Biochemist: The target is the molybdopterin synthase sulfur carrier subunit: MKIRVRCFAAVRDIVGAGELIVELPEGSTLGHLVQQLSSRFPRLQSLAGSVLFSVNREYASVETQLAAGDEVAFIPPVSGGSGV

The starting binder is an antibody Fv, numbered sequentially along each chain: VH: EVQLVESGGGLVQPGGSLRLSCAASGFTLSEHAMNWVRQAPGKGLEWVGEIEGNEDRPTTHYAESVKGRFTISRDDSKNSLYLQMNSLKTEDTAVYYCARLYAGVDPNGNYQYYFDPWGQGTTVTVSS VL: DIVMTQTPLSLSVTPGQPASISCKSSQSLLGLGGFTYLNWVLQKPGQSPQRLIYEVSYRFSGVPDRFSGSGSGTDFTLKISRVEAEDVGVYYCMQLRDPATFGQGTKLEIK

Computed backbone of the complex, before any changes:
């Protein structure tokens, strides 16, 4: 299945693009997407604990199961990042 | 079958230079982060540096012990990874391995993330 | 960088007896995707490193079930329930939270 990924700020700088398509097995989770991307861009792991995720514009956890055509955004912290 | 084969090792004097090669087969090198790992005689494994799986201007990172002296590069037309080693020191004497950072799914549906494959290694000796 | 500390640095084991290797990390190995990036590799005499266990406890294909990994957070263990002659070599824990780092290695020998 194909997943659309949107990258912002530090994530975009690491990945080198504002968006990309990632192909994953059916039934893969958001965490599996992150792992697949990290095999190309291992510096993404330096953002552990500071990045939030959305699936189809709703905040999501790494356990969230993905479906074909889903849009995932990696949301780095903004000013005042100690909040949600 | 997925393989990595290192070459270019040899004997070099302190202050000299050497270029190692790592030829990949069975996969596209630019789709994965690639790593160099070394092992000094009788010692453990030490990470040397990485190059990202980005086709255009991939970023590289290095261990502090080699930063500024070693450069990782890739030639996608030859599916080959390189380690240019300059200003060599006796403490750079080691077997040098290349390794792919792999992500995938095993037959049971478990996600995998590890170095695979490893090459067989090439020996660099820095001695007067 | 994350420091990986192994104990013991060497083991001498009678065939058929168990072995246990400890690995401690200076930081949590929980990564961005919610996985714990702790692997074990084996280097047999005269060979390159080979994969053994990924994500703490999963054996690679072809690894005998006498090998088991466990742990969480910063404390991890590799166990061999009954050591065989083919198990000799140096065992490394390694982490992949970037940059990759390795424990010092544990040399396993047969008595």
């Amino acid at each position: 299945m194909k997943i659309r990924v949107r990258c912002f700020a530090a994530v975009r700088d690491i990945v080198g693009a504002g968006e990309l398509i990632v192909e994953l097995p059916e039934g893969s989770t958001l965490g599996h997407l992150v792992q697949q991307l990290s095999s190309r861009f291992p510096r993404l792991q330096s953002l552990a604990g500071s990045v939030l995720f959305s699936v189809n514009r709703e905040y999501a956890s790494v356990e969230t199961q993905l479906a074909a055509g889903d849009e995932v955004a990696f949301i780095p912290p903004v000013s005042g990042g100690s909040g949600v | 079958e997925v393989q990595l084969v290192e070459s270019g090792g040899g004997l070099v004097q302190p202050g000299g230079s050497l270029r190692l090669s790592c030829a990949a087969s069975g996969f596209t090198l630019s789709e994965h982060a690639m790593n160099w790992v070394r092992q000094a005689p009788g010692k453990g494994l030490e990470w040397v540096g990485e190059i990202e799986g980005n086709e255009d201007r991939p970023t590289t990172h290095y261990a502090e012990s080699v930063k500024g002296r070693f450069t990782i590069s890739r030639d996608d037309s030859k599916n080959s990874l390189y380690l240019q080693m300059n200003s060599l020191k006796t403490e750079d004497t080691a077997v040098y391995y290349c390794a792919r950072l792999y992500a995938g799914v095993d037959p049971n549906g478990n996600y995998q993330y590890y170095f695979d494959p490893w090459g067989q290694g090439t020996t660099v000796t820095v001695s007067s | 960088d994350i420091v990986m500390t192994q104990t013991p640095l060497s083991l001498s084991v009678t065939p058929g007896q168990p072995a246990s290797i400890s690995c401690k990390s200076s930081q949590s190995l929980l990564g961005l995707g919610g996985f714990t990036y702790l692997n074990w590799v084996l280097q047999k005499p005269g060979q390159s490193p080979q994969r053994l266990i990924y994500e703490v406890s999963y054996r690679f294909s072809g690894v005998p079930d006498r090998f088991s990994g466990s742990g969480s957070g910063t404390d991890f263990t590799l166990k061999i329930s009954r050591v065989e002659a083919e198990d000799v070599g140096v065992y490394y824990c390694m982490q992949l939270r970037d940059p990759a780092t390795f424990g010092q290695g544990t040399k396993l020998e047969i008595k």

Where do they meet?

Structural biologist: Mainly along the target's helical stretch from Gly31 to Gln45. Heavy-chain loops hydrogen-bond to its backbone at Ser38, Ser39 and Arg40, while light-chain CDR-L1 lies alongside. All structures and outcomes here are computed, without experimental confirmation.

Biochemist: In the first round, is the variant with heavy-chain T59L and light-chain L32R predicted to be the better binder?

Structural biologist: No, predicted far worse. Heavy-chain Thr59 in CDR-H2 only grazes target Arg43, but light-chain Leu32 nestles among target Val34, Leu44, Gln45, Ala48 and Phe53. A charge probably suits that largely hydrophobic patch poorly, though the changes come together and the variant has no reliable pose.

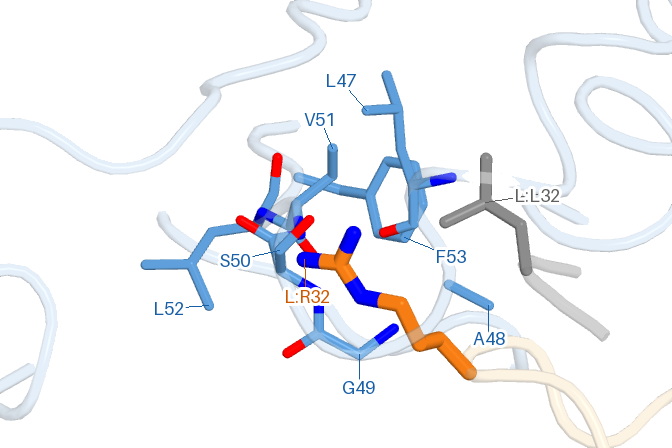
Light-chain L32R overlaid on the earlier pose, old side chain gray and new orange, with target residues including Ala48 and Phe53 in blue. Each close-up shows one of several predicted models, with close polar atoms joined by dashes; some don't hold up in repeat predictions, and the text doesn't count them.

Biochemist: Any binding benefit from light-chain L32Y?

Structural biologist: None. It's a large predicted liability, and the binder cannot be placed with confidence. Tyrosine is bulkier than leucine and has a polar tip, so the patch around target Val34 and Phe53 may need a compact aliphatic group.

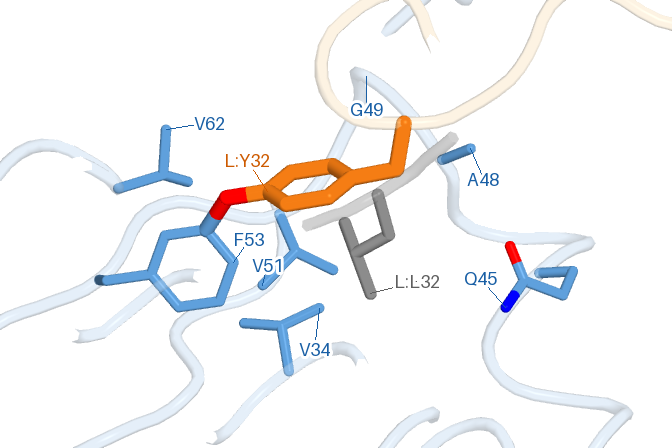
Light-chain L32Y with target Val34, Gln45, Ala48 and Phe53.

Biochemist: Would you expect heavy-chain G53P to loosen the hold on the target?

Structural biologist: Yes, the predicted hold loosens sharply, leaving no dependable pose. This CDR-H2 glycine hydrogen-bonds through its backbone to target Arg40. Proline lacks an amide hydrogen and restricts backbone angles, either of which could spoil that pairing.

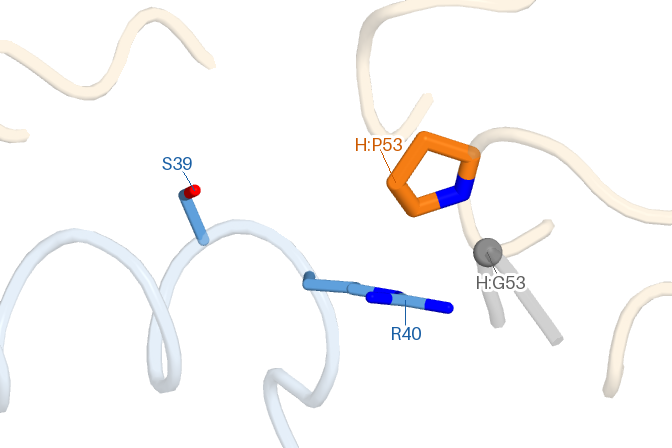
Heavy-chain G53P with target Ser39 and Arg40.

Biochemist: Could heavy-chain G53A give a tighter hold?

Structural biologist: No, a far looser predicted hold, again without a trustworthy pose. Alanine keeps the amide hydrogen, so the likelier explanation for both changes is that pairing with target Arg40 needs glycine's small size or backbone freedom.

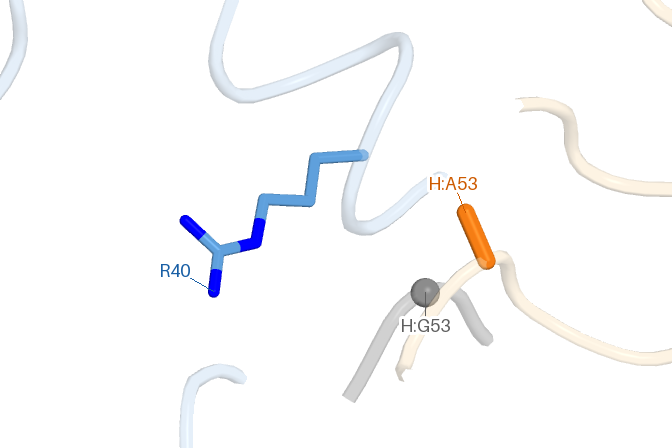
Heavy-chain G53A with target Arg40.

Biochemist: Does heavy-chain A103S with light-chain F35L strengthen binding?

Structural biologist: No, predicted binding gets weaker. In CDR-H3, serine turns alanine's glancing contact into a hydrogen bond to the backbone of target Gln35. But light-chain Phe35 lies against target Gly31, His32 and Gln35, whereas leucine scarcely reaches Gln35. Losing the ring's broad face may outweigh the new bond.

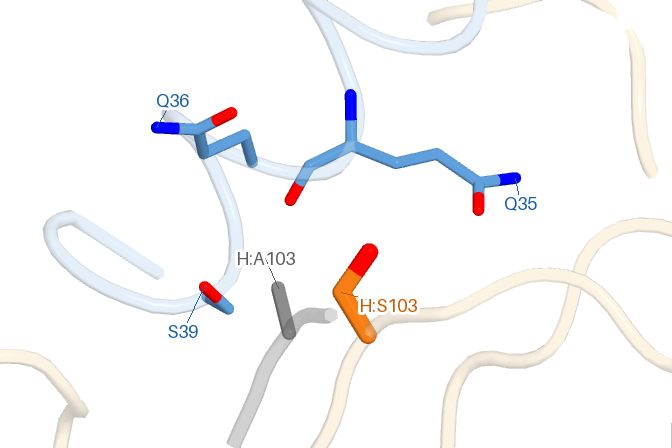
Heavy-chain A103S with target Gln35, Gln36 and Ser39.

Biochemist: Is the light-chain L29V variant predicted to be the better binder?

Structural biologist: Yes, predicted better, and it replaces the start as the working design. Neither residue at this CDR-L1 position steadily contacts the target, so the effect is presumably indirect. Elsewhere, heavy-chain Ala103, Val105 and Tyr111 gain contacts with target Gln35, His32 and Thr29, respectively, while heavy-chain His61 loses its hydrogen bond to target Arg43.

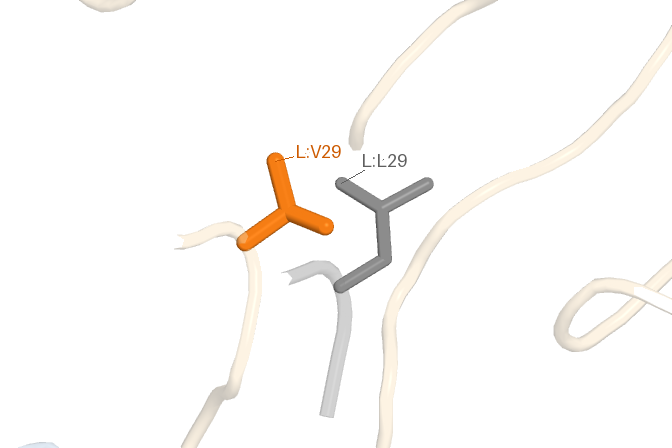
Light-chain L29V, with no target residue near enough to draw.

Biochemist: Any benefit from heavy-chain Y102N and Q112Y together?

Structural biologist: No predicted benefit, no harm, so the working design stays. Before and after, these CDR-H3 positions only brush target Ser39 and Gln35, respectively, which may explain their tolerance.

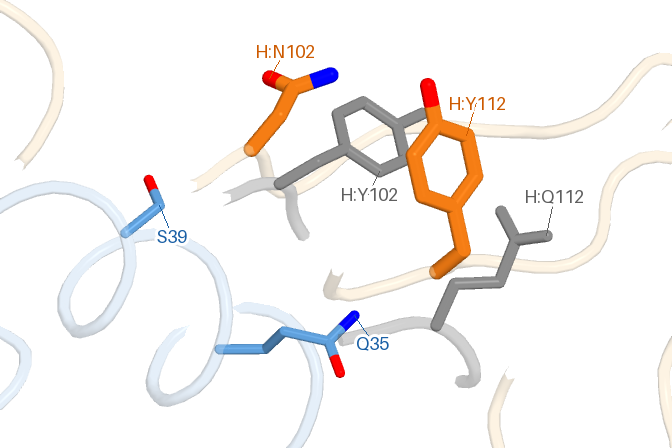
Heavy-chain Y102N and Q112Y with target Gln35 and Ser39.

Biochemist: Would you expect heavy-chain L101I with light-chain R97E to loosen the hold?

Structural biologist: Yes, it loosens in the prediction, and both are dropped. Isoleucine preserves leucine's CDR-H3 packing against target Ser39 and Pro42. Light-chain position 97, in CDR-L3, only skims the target either way. Its charge reversal might matter, but the contacts don't explain the loss.

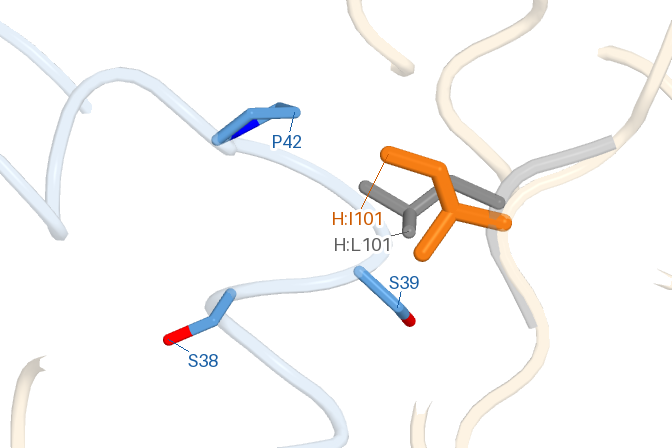
Heavy-chain L101I with target Ser38, Ser39 and Pro42.

Biochemist: Could light-chain Y37Q and P99L give a tighter hold?

Structural biologist: Yes, a tighter predicted hold, and both join the working design. Glutamine keeps tyrosine's hydrogen bond and packing with target Gln45. In CDR-L3, leucine rests against target Arg43, where proline had no lasting contact, and heavy-chain Glu50 gains a salt bridge to that arginine. Covering its hydrocarbon stem while pairing its charge plausibly helps, though neither change can be credited alone.

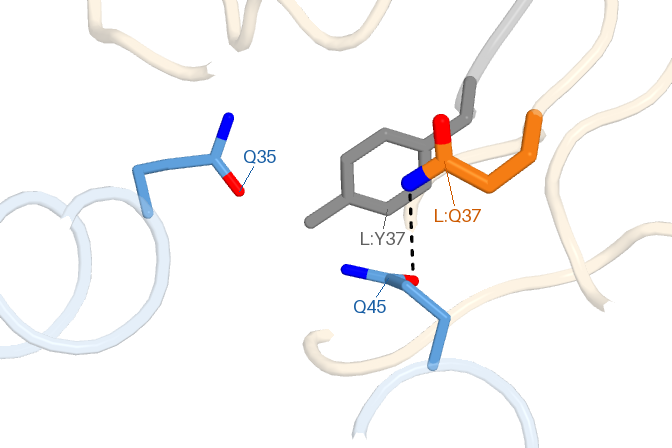
Light-chain Y37Q with target Gln35 and Gln45.

Biochemist: Do heavy-chain E52Q and L101S strengthen binding?

Structural biologist: No, predicted binding stays roughly where it was, so neither is kept. In CDR-H2, glutamine replaces glutamate's faint contacts with packing against target Phe41 and a hydrogen bond to the backbone of target Ile14. Serine touches target Ser39 but gives up leucine's contact with Pro42. Gains and losses may cancel.

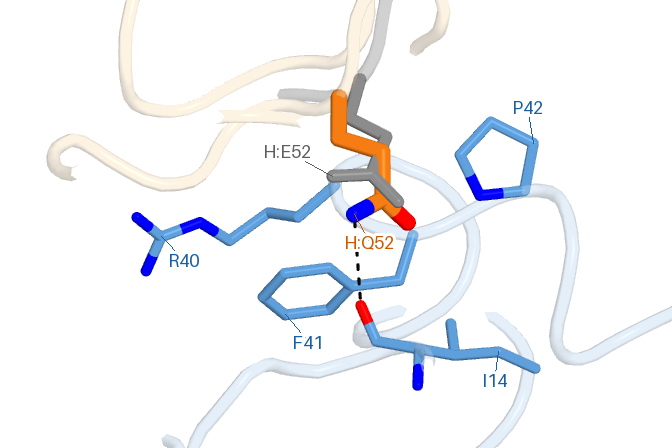
Heavy-chain E52Q with target Ile14, Arg40, Phe41 and Pro42.

Biochemist: Is heavy-chain L101I alone predicted to make a better binder?

Structural biologist: No, predicted comparable, and it isn't adopted. The similarly hydrophobic isoleucine still covers target Pro42 and adds Ser39. That points toward light-chain R97E as the earlier liability, although the working design has since changed.

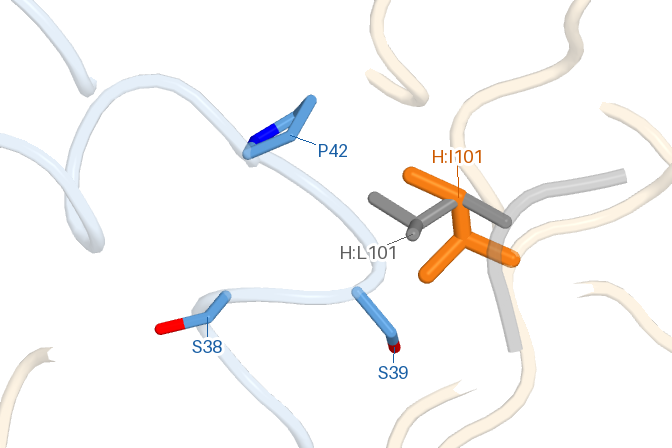
Heavy-chain L101I with target Ser38, Ser39 and Pro42.

Biochemist: Any binding benefit from heavy-chain E31L with light-chain L30R?

Structural biologist: Neither benefit nor harm is predicted, and the working design stands. Old and new side chains alike sit at the rim, the CDR-H1 position grazing target Arg40 and the CDR-L1 position target Ala48. Their charge probably matters little there.

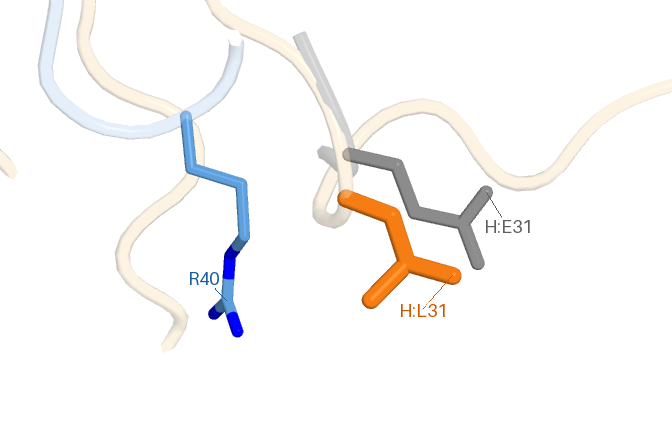
Heavy-chain E31L with target Arg40.

Biochemist: Would you expect light-chain L30V to loosen the hold?

Structural biologist: No, the predicted hold is essentially unchanged, and leucine stays. Valine makes the same marginal contact with target Ala48, so there seems little to gain or lose.

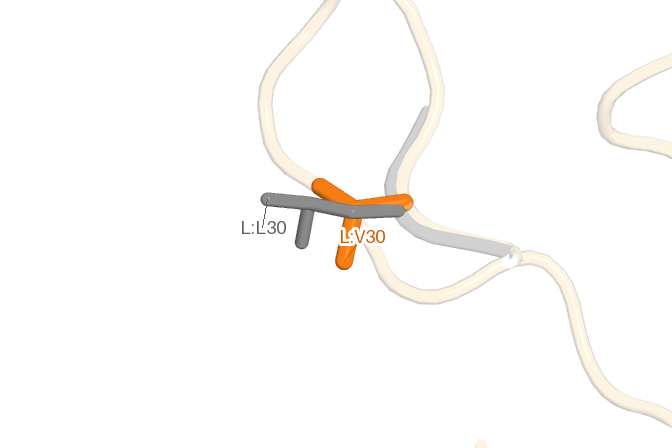
Light-chain L30V, with the old binder overlaid on the new pose and no target residue near enough to draw.

Biochemist: Could heavy-chain V105P give a tighter hold?

Structural biologist: Yes, a tighter computed hold, so it enters the working design. Valine lies against target His32, whereas proline meets target Pro25. Heavy-chain Ala103 shifts from target Gln35 to Gln36, which also gains a hydrogen bond from heavy-chain Tyr111. Proline may steady CDR-H3 in a shape that suits this surface.

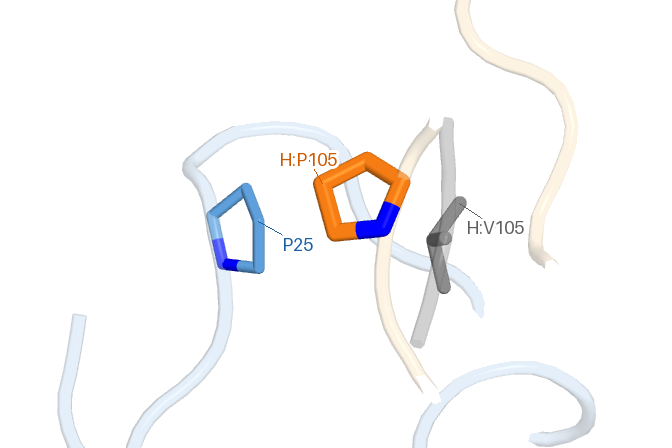
Heavy-chain V105P with target Pro25, the old binder overlaid on the new pose.

Biochemist: Do heavy-chain L101S and A103Q strengthen binding?

Structural biologist: No, predicted binding gets weaker, and both are dropped. Serine again forfeits target Pro42. Glutamine reaches target Gln35 as well as Gln36, but heavy-chain Pro105 loses target Pro25, and heavy-chain Tyr111 its bond to Gln36. The larger side chain may displace the loop, though this round doesn't separate the changes.

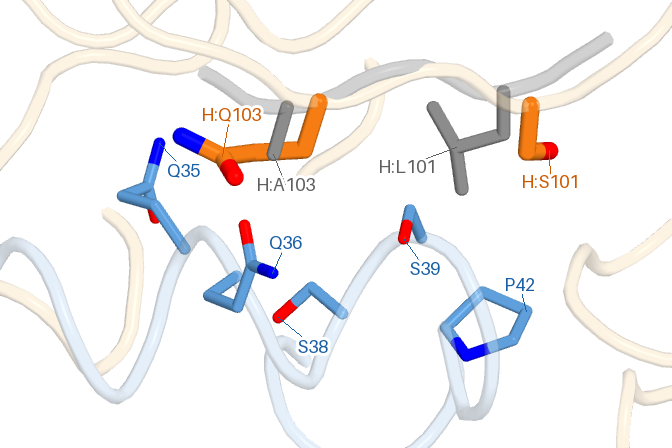
Heavy-chain A103Q and L101S with target Gln35, Gln36, Ser39 and Pro42.

Biochemist: Which design comes out best overall?

Structural biologist: The one carrying light-chain L29V, Y37Q and P99L plus heavy-chain V105P, predicted to bind far better than the start, with a confidently modelled interface: VH: EVQLVESGGGLVQPGGSLRLSCAASGFTLSEHAMNWVRQAPGKGLEWVGEIEGNEDRPTTHYAESVKGRFTISRDDSKNSLYLQMNSLKTEDTAVYYCARLYAGPDPNGNYQYYFDPWGQGTTVTVSS VL: DIVMTQTPLSLSVTPGQPASISCKSSQSVLGLGGFTQLNWVLQKPGQSPQRLIYEVSYRFSGVPDRFSGSGSGTDFTLKISRVEAEDVGVYYCMQLRDLATFGQGTKLEIK

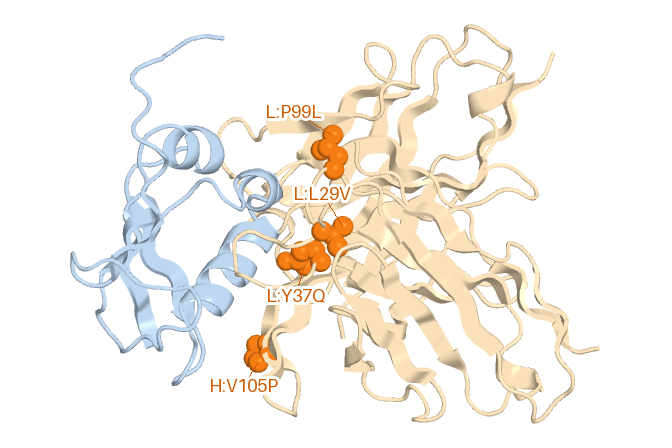
The final complex, target pale blue and binder pale orange, with side chains that differ from the start as orange spheres.

Biochemist: So what does this target want from a binder?

Structural biologist: The predictions favor close backbone pairing, from heavy-chain Ala33 and Gly53 to target Ser39 and Arg40, and aliphatic light-chain Leu32 against target Val34, Leu44 and Phe53. Aromatic faces from light-chain Phe35 and heavy-chain Tyr111 and Tyr113 cover the helix around target Gln35, to which polar light-chain Gln37 hydrogen-bonds in the final model.

Target Arg43 is met by acidic heavy-chain Glu50 and light-chain Asp98, with light-chain Leu99 alongside. Leucine or isoleucine at heavy-chain 101 suits target Pro42, and heavy-chain Pro105 and light-chain Val29 are favored, perhaps for loop shape.

The predictions argue most strongly against a side chain at heavy-chain 53 or a bulkier one at light-chain 32. Less certainly, since they come from paired changes, they disfavor charge at light-chain 32, losing the ring at light-chain 35, an acid at light-chain 97 and a long side chain at heavy-chain 103.